The target is a phasin family protein from Rhodospirillales, or possibly one domain of it. The binding site is a long, mostly helical surface, where hydrophobic and polar side chains from the N-terminal half lie alongside those of the C-terminal region. The binder is a 69-residue minibinder made of two helices and a connecting loop. Every structure here is computed, and every statement about binding is inferred from those models without any measurement.

Target sequence: MAKAQTTHETETVSFPDFTKAPDFAKMQAEFGKWFGDYAKAFNGKTGMVDFDAIFAAQRKNFETLTAANQVAFEGVKAVAQRQAEIARKAVEEFSKVAKEFAEPASAEEKLVKQAEIAKAGFEQVVANIREITDLVQKSNTEVAGLIQGRVAAQLDEVKAAITKVAKK

Starting binder sequence: SKKKKKKEKKKKKTIIIIILMALSNIAVLLKVAENPGDLEVTQEAQRINMMTNPKLMKILPEVVDDDDD

Co-folded model of the target and the binder:
């Protein structure tokens, strides 16, 4: 097929490229369209199998995975933003400490000051670690909740599907 | 009756397929829950979920065509 500069549609992905920067809304829409087209291929007559319920369940699974991916991405973003903030504040604190240490004082007073600076620095590192850990934990808990909810719903749907087949 | 036996065989086959599909889907979901901060695992799970539809389509025609209406 010849490629013309006026047609970018030869660049359309036949299947989604999940390795690029995420566009979750686009991925969800493309999946929905692909899944809908696939479902139409069965032309409706099944007897025992409820294809609409099966495809609805698969769509819900994909939507759950998309939401989980977005939560994970936002978690990574939040950690990166906080790390940058921590770095900026560390530079500001270093400058402040350097000015304080340059003030005239006895050798004994400077040794005490150095110990105070070391203690405060350590306490700040611990606080920063705790804050980053809390951000990661929040993200992980939300992902786990999404998955747990979908697994529970899937099991209910399976029970309903089996019951429906058994009654036929 | 042979018709009743065939219908019961089809029911058992259909139920097994439903269970296998559900277990496959749940396994994929659980893998994401085990690796909640890993975007590559989540994206791989999405890819696998989409590829499950081709496997489903291969199985479903056999189930549908196994019986006369």
């Amino acid at each position: 097929m010849a490629k013309a500069q006026t047609t970018h549609e030869t660049e359309t992905v036949s299947f989604p490229d999940f390795t690029k920067a995420p566009d979750f809304a686009k991925m969800q829409a493309e999946f929905g369209k692909w899944f809908g087209d696939y479902a139409k291929a069965f032309n409706g007559k099944t007897g025992m199998v409820d294809f609409d319920a099966i495809f609805a369940a698969q769509r819900k699974n994909f939507e759950t995975l998309t939401a989980a991916n977005q939560v994970a991405f936002e978690g990574v973003k939040a950690v990166a933003q906080r790390q940058a903030e921590i770095a900026r504040k560390a530079v500001e604190e270093f400058s402040k400490v350097a000015k304080e240490f340059a003030e005239p004082a006895s050798a004994e007073e400077k040794l005490v000051k150095q110990a105070e600076i070391a203690k405060a620095g350590f306490e700040q590192v611990v606080a920063n670690i705790r804050e980053i850990t809390d951000l990661v934990q929040k993200s992980n808990t939300e992902v786990a909740g999404l998955i747990q909810g979908r697994v529970a719903a899937q099991l209910d749907e399976v029970k309903a599907a089996i019951t429906k087949v058994a009654k036929k | 009756s042979k018709k009743k036996k065939k219908k019961e065989k089809k029911k058992k086959k259909t139920i097994i397929i439903i269970i296998l599909m559900a277990l496959s889907n749940i396994a994929v979901l659980l893998k994401v829950a085990e690796n909640p901060g890993d975007l590559e695992v989540t994206q791989e799970a999405q890819r696998i979920n989409m590829m499950t539809n081709p496997k489903l389509m291969k199985i479903l025609p056999e189930v549908v065509d196994d019986d006369d209406d």

Each mutant is built from, and compared with, the best design so far, called the incumbent. All mutations are in the binder.

In Leu29Phe/Ala45Asn, Leu29 on the first helix starts out against target Leu65, Ile147, Arg150 and Val151, and Ala45 on the second against Leu65. Introduced into the binder, the pair gives a predicted affinity that is compromised. The mutant cannot be placed reliably on the target, so its contacts are unknown. Either the ring or the polar amide may fit poorly beside target Leu65.

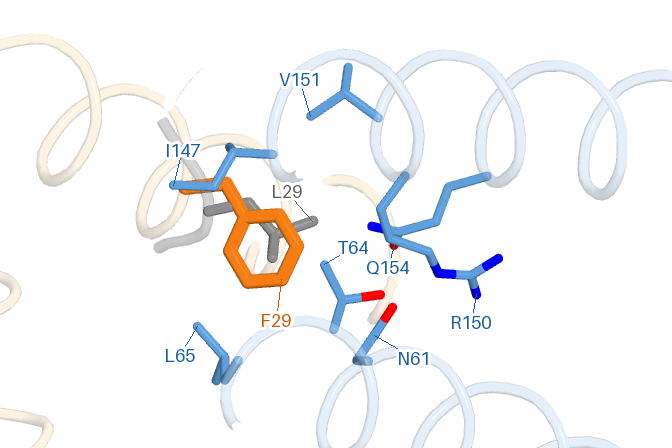
Leu29Phe near target Leu65, Ile147 and Val151, with the old side chain gray, the new one orange and target residues blue. Throughout, dashed lines are the polar contacts of just the one model drawn; a bond that most other predictions lack is treated as absent in the text.

Lys7Arg/Gln46Met replaces a lysine lying on target Met48 and a second-helix glutamine that meets target Phe62 and Leu65 and hydrogen-bonds to Thr66. It leaves the modelled hold on the target tighter and becomes the incumbent. Met46 lies against target Phe24, Phe62, Leu65, Thr66 and Asn69, whereas Arg7 only grazes Lys168. A flexible nonpolar chain plausibly suits this largely hydrophobic patch better than an amide, although neither mutation is tested alone.

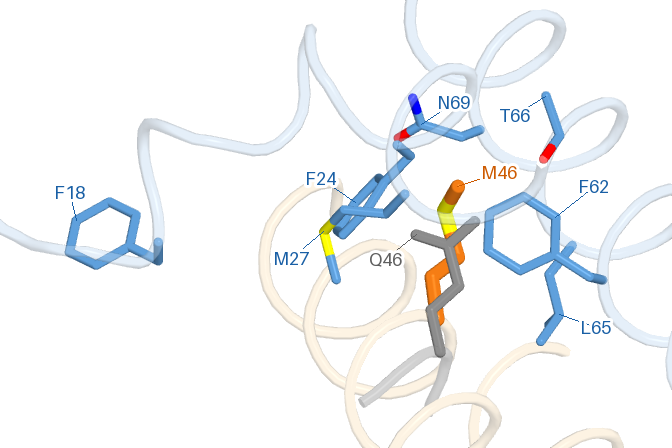
Gln46Met beside target Phe24, Phe62, Leu65 and Thr66.

Glu40Asp/Met46Lys alters that methionine and a second-helix glutamate with no persistent target contact. It makes predicted binding much weaker, and no reliable complex emerges. Burying a charge among target Phe24, Phe62 and Leu65 is a likely cost, but Asp40 may contribute.

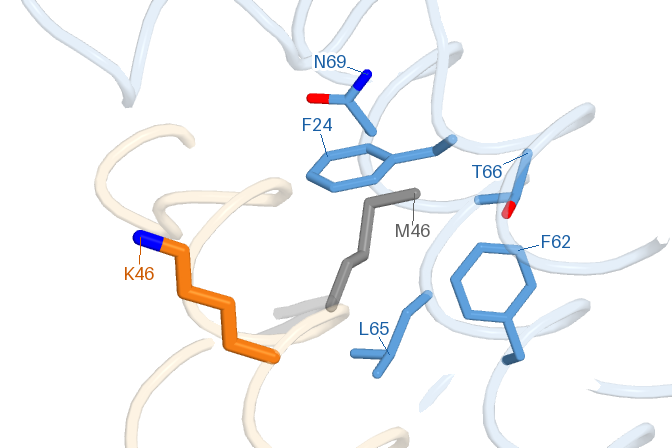
Met46Lys, laid onto the earlier pose, near target Phe24, Phe62 and Leu65.

Lys11Glu/Glu40Asp repeats the aspartate and replaces a first-helix lysine that rests on target Val165, Ala166 and Lys168 and hydrogen-bonds to the backbone of the latter two. The computed verdict is a large loss. Glu11 forms a salt bridge with target Lys168, but the binder shifts, and its Thr14 and Ile15 lose hydrophobic contacts. Glutamate cannot donate hydrogen bonds as lysine does, which may explain this. Asp40, common to both large losses and a poorer helix former than glutamate, is also suspect.

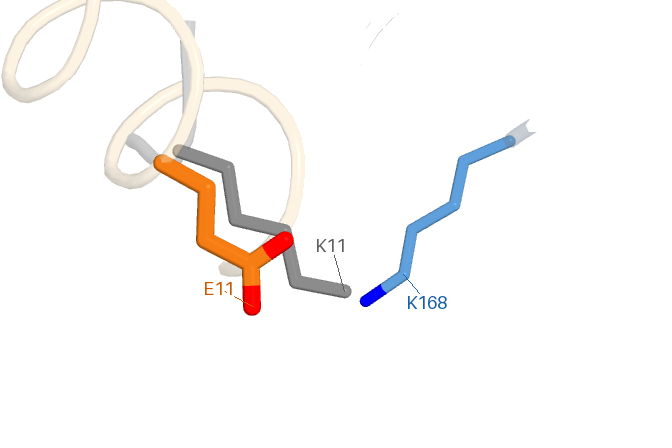
Lys11Glu and target Lys168, with the old binder laid onto the new pose.

Val32Ala/Ala33Phe/Pro54Met/Pro61Lys changes both helices. Val32 touches target Leu65 and Ile147, Ala33 touches Ile147, Pro54 touches Phe31 and Trp34, and Pro61 touches Phe42. Together the mutations give a modelled affinity that is improved, and all are carried forward. Phe33 spans target Ala144, Ile147 and Gln148, and Met54 lies on Trp34, while Ala32 and Lys61 make only faint contact. The added surface could help, as could removing prolines from the second helix, and these effects cannot be separated.

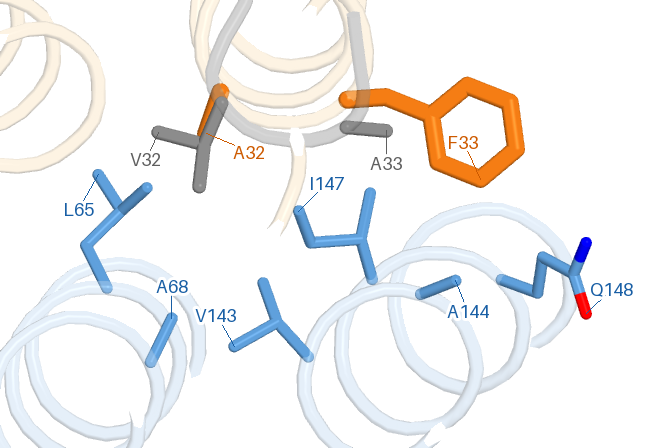
Val32Ala and Ala33Phe near target Leu65, Ala144, Ile147 and Gln148.

Ile18Glu/Ile19Asn/Phe33Arg replaces first-helix residues that contact, in turn, target Ala161, Ile162 and the patch around Ile147. It leaves the predicted hold looser than the incumbent's. Arg33 still reaches target Ala144 and Ile147, but Glu18 and Asn19 hardly engage, and the binder's hydrogen bonds to the backbone of target Ala166 and Lys168 disappear. Polar groups at 18 and 19 probably match this nonpolar face poorly.

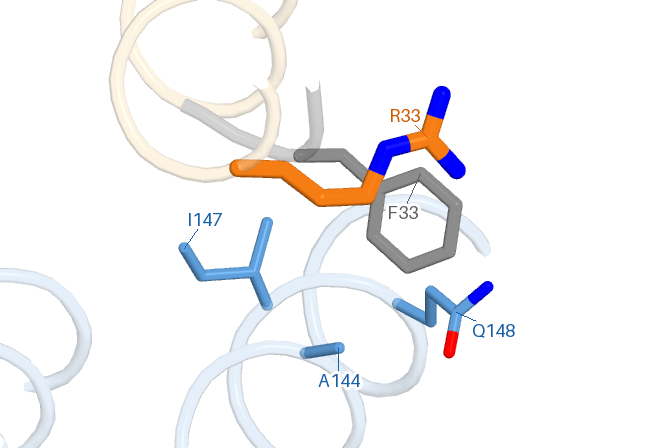
Phe33Arg beside target Ala144, Ile147 and Gln148.

In Thr14Phe/Asn25Tyr, also on the first helix, the threonine sits against target Met48, Val49 and Val165, and the asparagine hydrogen-bonds to Gln58 and Asn61 beside Gln154. The pair makes computed binding much weaker. Phe14 loses target Val165, and Tyr25 gains Ala57 and keeps the Gln58 bond but forfeits the one to Asn61. The rings may be too bulky, though these modest contact changes do not explain so large a drop.

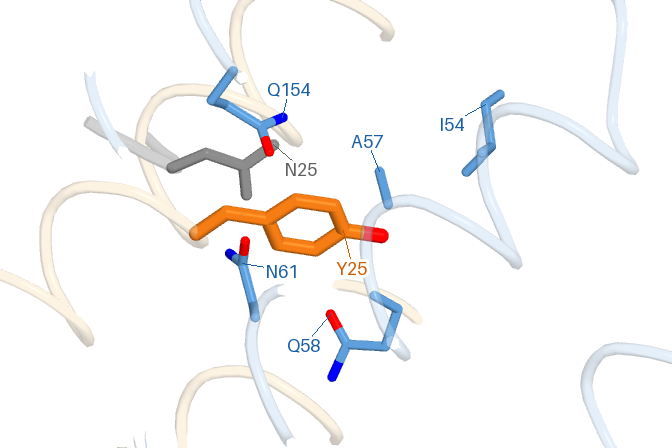
Asn25Tyr among target Ala57, Gln58, Asn61 and Gln154.

Ile18Leu/Gln43Lys involves an isoleucine on target Ala161 and a second-helix glutamine that just brushes target Asn69. The predicted verdict is a gain, and this mutant becomes the incumbent. Leu18 keeps the same partner, Lys43 reaches target Phe24 and Met27, and the binder's Met50 and Met54 pick up target Phe18 and Phe15. Leucine's greater helix propensity and the long aliphatic stem of lysine are both possible causes.

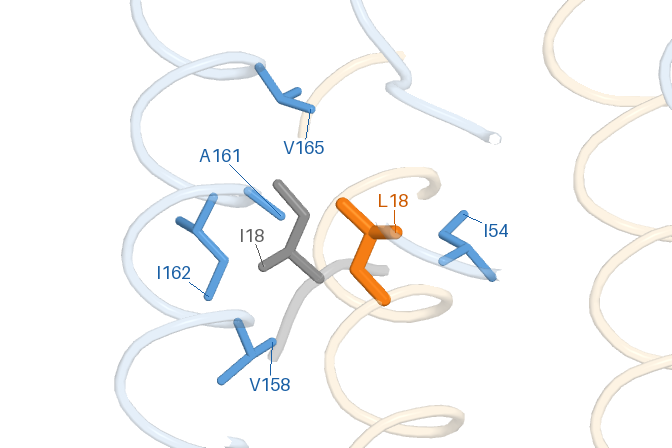
Ile18Leu near target Val158, Ala161 and Ile162.

Phe33Ser/Leu39Lys removes a ring from target Ala144 and Ile147 and, early in the second helix, a leucine from target Phe24 and Asn69. The mutant has a predicted affinity that is essentially conserved, and the incumbent stays. Ser33 retains target Ile147 and Lys39 retains Phe24, while Pro36 in the binder's loop gains contacts with target Asn69, Ala72 and Val143. The ring appears dispensable, perhaps because the loop compensates.

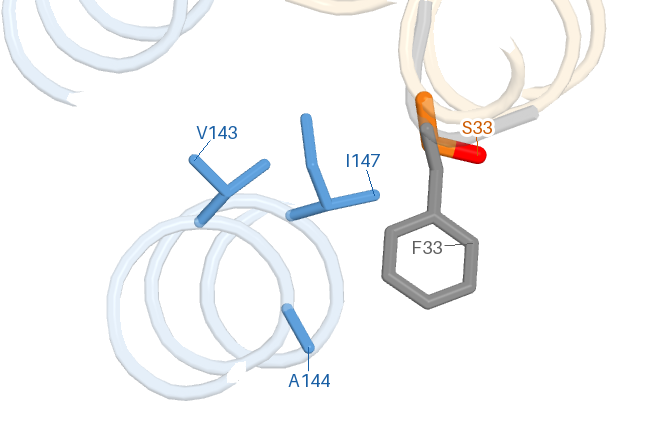
Phe33Ser beside target Val143, Ala144 and Ile147.

Met46Ile/Met51Thr exchanges second-helix methionines, the first on target Phe24, Phe62 and Leu65 and the second on Phe15. It leaves the modelled hold about as it was and is not retained. Ile46 keeps those partners and adds target Met27, whereas Thr51 makes no lasting contact. Nonpolar character seems to matter more than exact shape at 46.

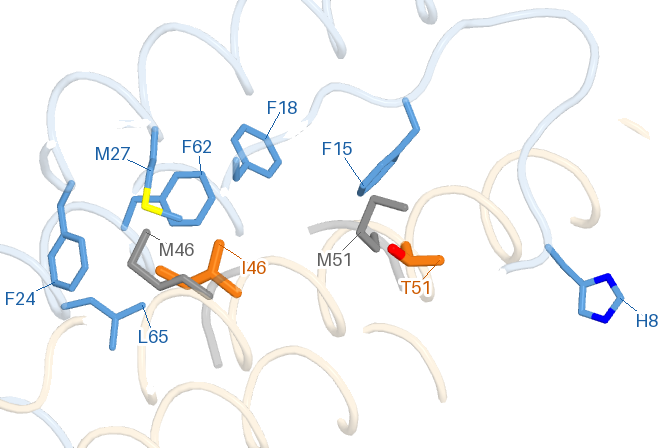
Met46Ile and Met51Thr near target Phe15, Phe24, Phe62 and Leu65.

In Thr14Ile/Phe33Lys/Glu40Lys, Thr14 currently touches target Val165, Phe33 touches Ala144 and Ile147, and Glu40 has no regular partner. The combination makes predicted binding stronger and becomes the incumbent. Ile14 contacts target Met48, Val49 and Val165, Lys33 stretches across Ala144, Ile147 and Gln148, and Lys40 stays clear. The binder's Lys61 also gains a hydrogen bond to the backbone of target Phe42. Isoleucine keeps threonine's branched shape without its hydroxyl, which plausibly suits this nonpolar patch, though its share is not isolated.

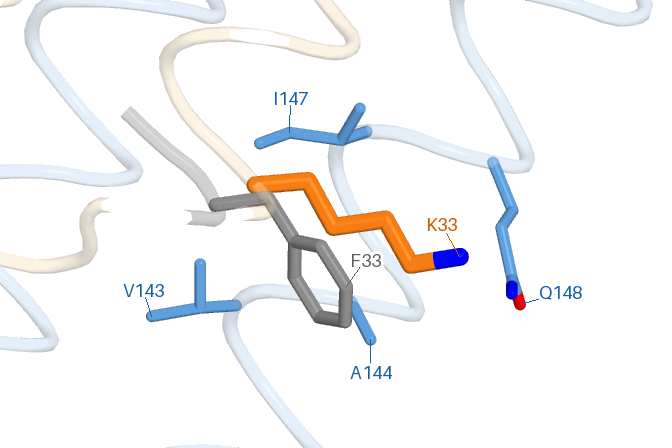
Phe33Lys beside target Ala144, Ile147 and Gln148.

Lys11Pro/Ile19Val/Ala22Lys/Leu39Val changes the lysine bonded to the backbone of target Ala166 and Lys168, together with residues touching Ile162, Val158, and Pro22 with Asn69, respectively. The computed verdict is a loss. Pro11 and Val19 keep only slight contact, and Val39 moves to target Phe24. Lys22 pairs with target Glu157 but also approaches the positive Arg150. Lost hydrogen bonds, a proline within the helix and charge repulsion could each outweigh the salt bridge.

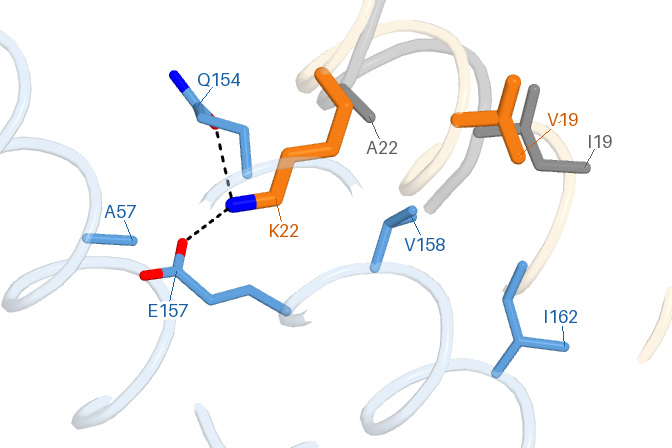
Ala22Lys and Ile19Val near target Gln154, Glu157, Val158 and Ile162.

Asn25Gln/Ala32Val lengthens an amide hydrogen-bonded to target Gln154 and enlarges an alanine that skims target Leu65 and Ile147. The resulting predicted affinity is compromised. Gln25 bonds to both target Asn61 and Gln154, and Val32 rests on Leu65. Farther away, the binder's Met50 loses target Phe35 and its Lys61 loses the backbone bond. The local contacts do not account for the outcome, but a longer residue at 25 might unsettle the second helix.

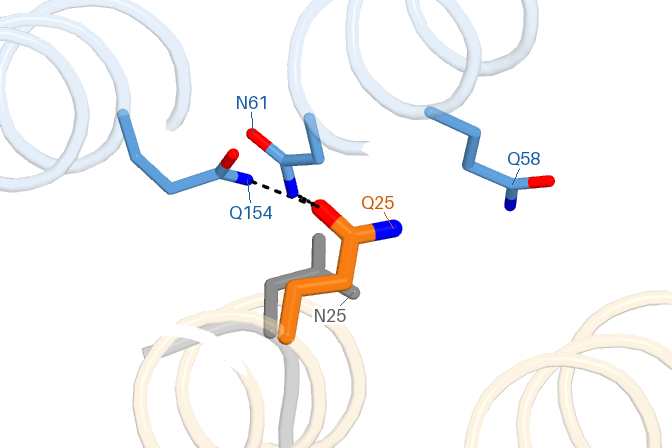
Asn25Gln among target Gln58, Asn61 and Gln154.

In Leu18Ile/Ile26Val/Leu39His/Lys61Leu, Leu18 touches target Ala161, Ile26 covers Val151, Gln154 and Leu155, Leu39 meets Pro22 and Asn69, and Lys61 bonds to the Phe42 backbone. The mutations leave the computed hold looser. Ile18 keeps its partner, but Val26 retains only target Val151, and His39 scarcely reaches Asn69. Leu61 lies on target Tyr38 and Phe42 without the hydrogen bond. Thinner packing and the missing bond are likely contributors.

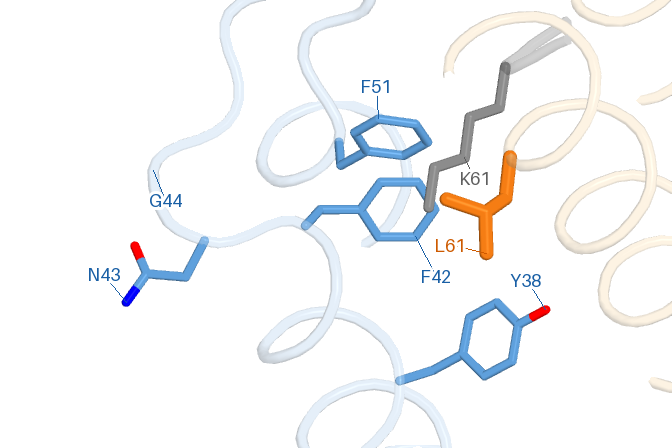
Lys61Leu near target Tyr38, Phe42 and Phe51.

Ala32Val/Lys33Gly again enlarges the alanine near target Leu65, and removes the side chain lying across target Ala144, Ile147 and Gln148. It makes predicted binding little different, so the incumbent stands. Val32 contacts target Leu65, while Gly33 is only marginally in touch with Val143 and Ile147. Position 33 again seems permissive. Since Val32 is tolerated here, Gln25 is the likelier cause of the loss with Asn25Gln/Ala32Val.

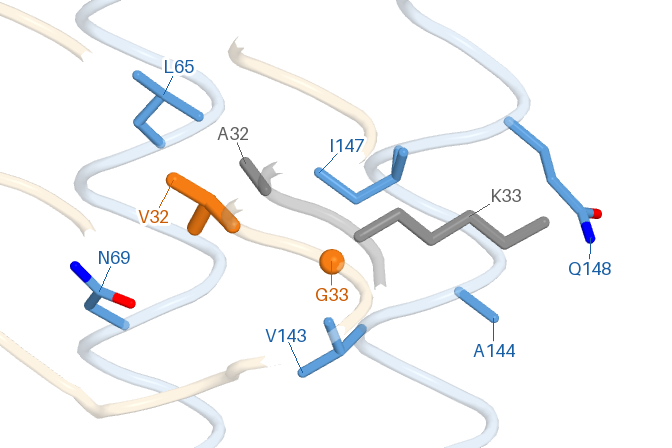
Lys33Gly and Ala32Val near target Leu65, Val143 and Ile147.

Leu18Ser/Leu29Phe replaces first-helix leucines, one on target Ala161 and the other on Leu65, Arg150 and Val151. The modelled verdict is a loss. Ser18 no longer holds any contact. Phe29 adds target Asn61, Thr64 and Ile147, yet the binder's Ile26 loses target Gln154. The ring's wider reach may come with crowding, or may simply fail to repay the packing lost at 18.

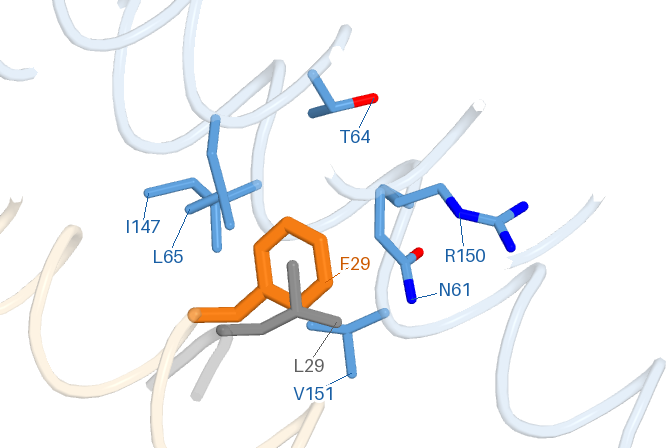
Leu29Phe among target Asn61, Leu65, Ile147, Arg150 and Val151.

Leu29Tyr/Leu39Phe/Met46Gln/Leu60His alters the same Leu29, along with Leu39 on target Pro22 and Asn69, Met46 on Phe62 and Leu65, and Leu60 on Val49 and Phe51. These mutations give a predicted affinity that is severely compromised. The binder adopts a different pose, with Tyr29 on target Ala144 and Gln148 and Phe39 on Ala72, Phe73 and Val76. Gln46 hydrogen-bonds to target Thr66 and Asn69, and His60 to Tyr38. Added bulk and polarity at these hydrophobic contacts probably disfavor the earlier arrangement, though no single mutation can be blamed.

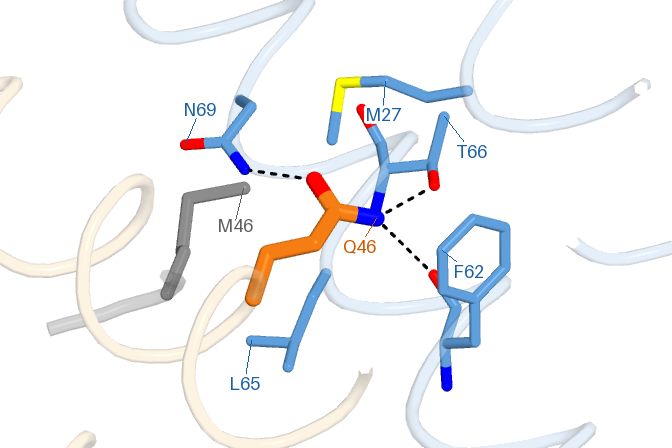
Met46Gln near target Phe62, Leu65, Thr66 and Asn69, with the old binder laid onto the new pose.

In Ala22Met/Leu29Gln/Met50Trp, Ala22 faces target Val158, Leu29 meets Leu65, Arg150 and Val151, and Met50 on the second helix lies against Phe31, Trp34 and Phe35. The set leaves the predicted hold looser. Trp50 keeps the same aromatic partners, and Met22 adds target Leu155 as the binder's Ile26 loses it. Gln29 hydrogen-bonds to target Asn61 and Gln154 but gives up Leu65. These polar bonds may be a poor exchange for leucine's packing, and Met22 may displace Ile26.

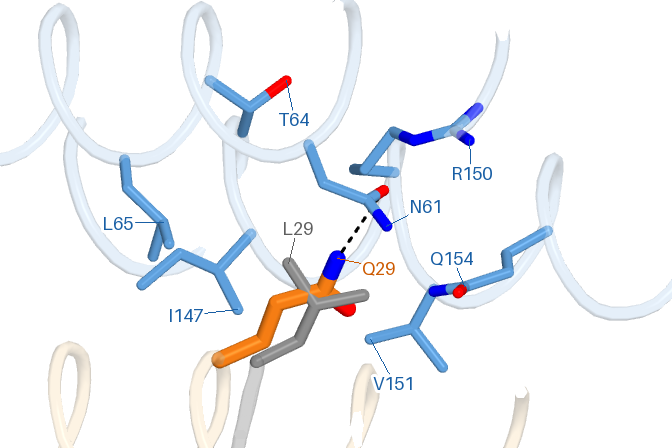
Leu29Gln among target Asn61, Leu65, Val151 and Gln154.

In Ile15Phe/Asn25Thr/Gly37Val/Lys61Met, Ile15 rests on target Ile162 and Val165, Asn25 bonds to Gln154, Gly37 in the loop lightly touches Asn69 and Ala72, and Lys61 bonds to the Phe42 backbone. The combination makes computed binding weaker. Phe15 adds target Ala166, Val37 settles on Ala72, Thr25 contacts Asn61 and Gln154, and Met61 contacts Phe42 and Phe51. The hydrogen bonds from 25 and 61 are both gone, and the extra packing apparently does not make up for them.

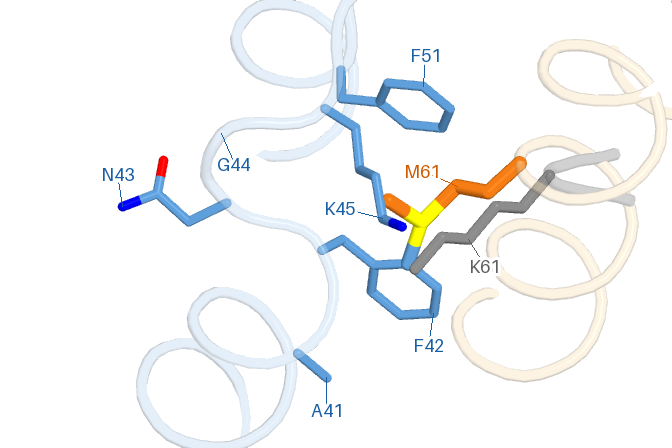
Lys61Met near target Phe42, Asn43 and Phe51.

The best design overall is therefore the incumbent established by Thr14Ile/Phe33Lys/Glu40Lys. Relative to the start it carries Lys7Arg/Thr14Ile/Ile18Leu/Val32Ala/Ala33Lys/Glu40Lys/Gln43Lys/Gln46Met/Pro54Met/Pro61Lys. It is predicted to bind far better than the starting binder, and its interface is modelled with confidence.

Final binder sequence: SKKKKKREKKKKKIIIILILMALSNIAVLLKAKENPGDLKVTKEAMRINMMTNMKLMKILKEVVDDDDD

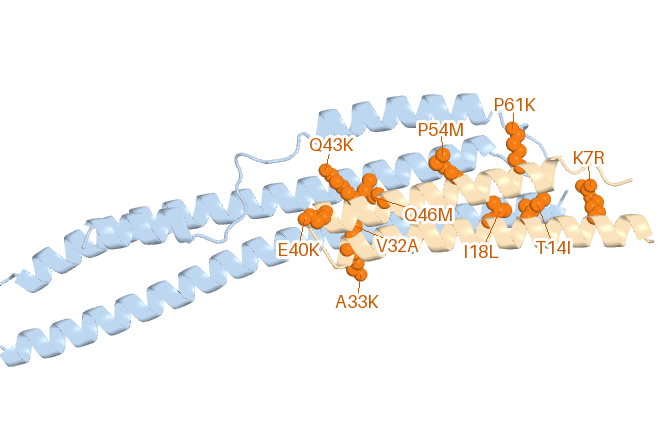
The final complex, with the target pale blue, the binder pale orange and side chains that differ from the start as orange spheres.

The predictions favor a long aliphatic face on the binder's first helix. Ile14, Ile15, Leu18 and Ile19 cover target Met48, Val49, Ala161, Ile162 and Val165. A small Ala22 faces target Val158, and Ile26 and Leu29 continue the face over Val151, Leu155 and Leu65. On the second helix they favor a nonpolar residue at 46, methionine or isoleucine, against target Phe62 and Leu65. Met50, Met54, Met57 and Leu60 meet the target's aromatic stretch from Phe31 to Phe55, and the improved designs lack the prolines at 54 and 61.

The favored polar contacts are hydrogen bonds from Arg7 and Lys11 to the backbone at the target's C terminus, from Lys61 to the backbone of target Phe42, and from a compact Asn25 to target Gln154. Position 33 accepts widely different side chains. Because mutations always come in groups, the preference at any one position remains an inference. With that caution, the predictions disfavor polar residues at 18, 19 and 46, rings at 14, 25 and 29, glutamine at 29, long side chains at 22, replacement of Lys11 or Lys61, and possibly aspartate at 40. In these models, a new salt bridge or a broader contact is often not enough when existing packing or hydrogen bonds are lost.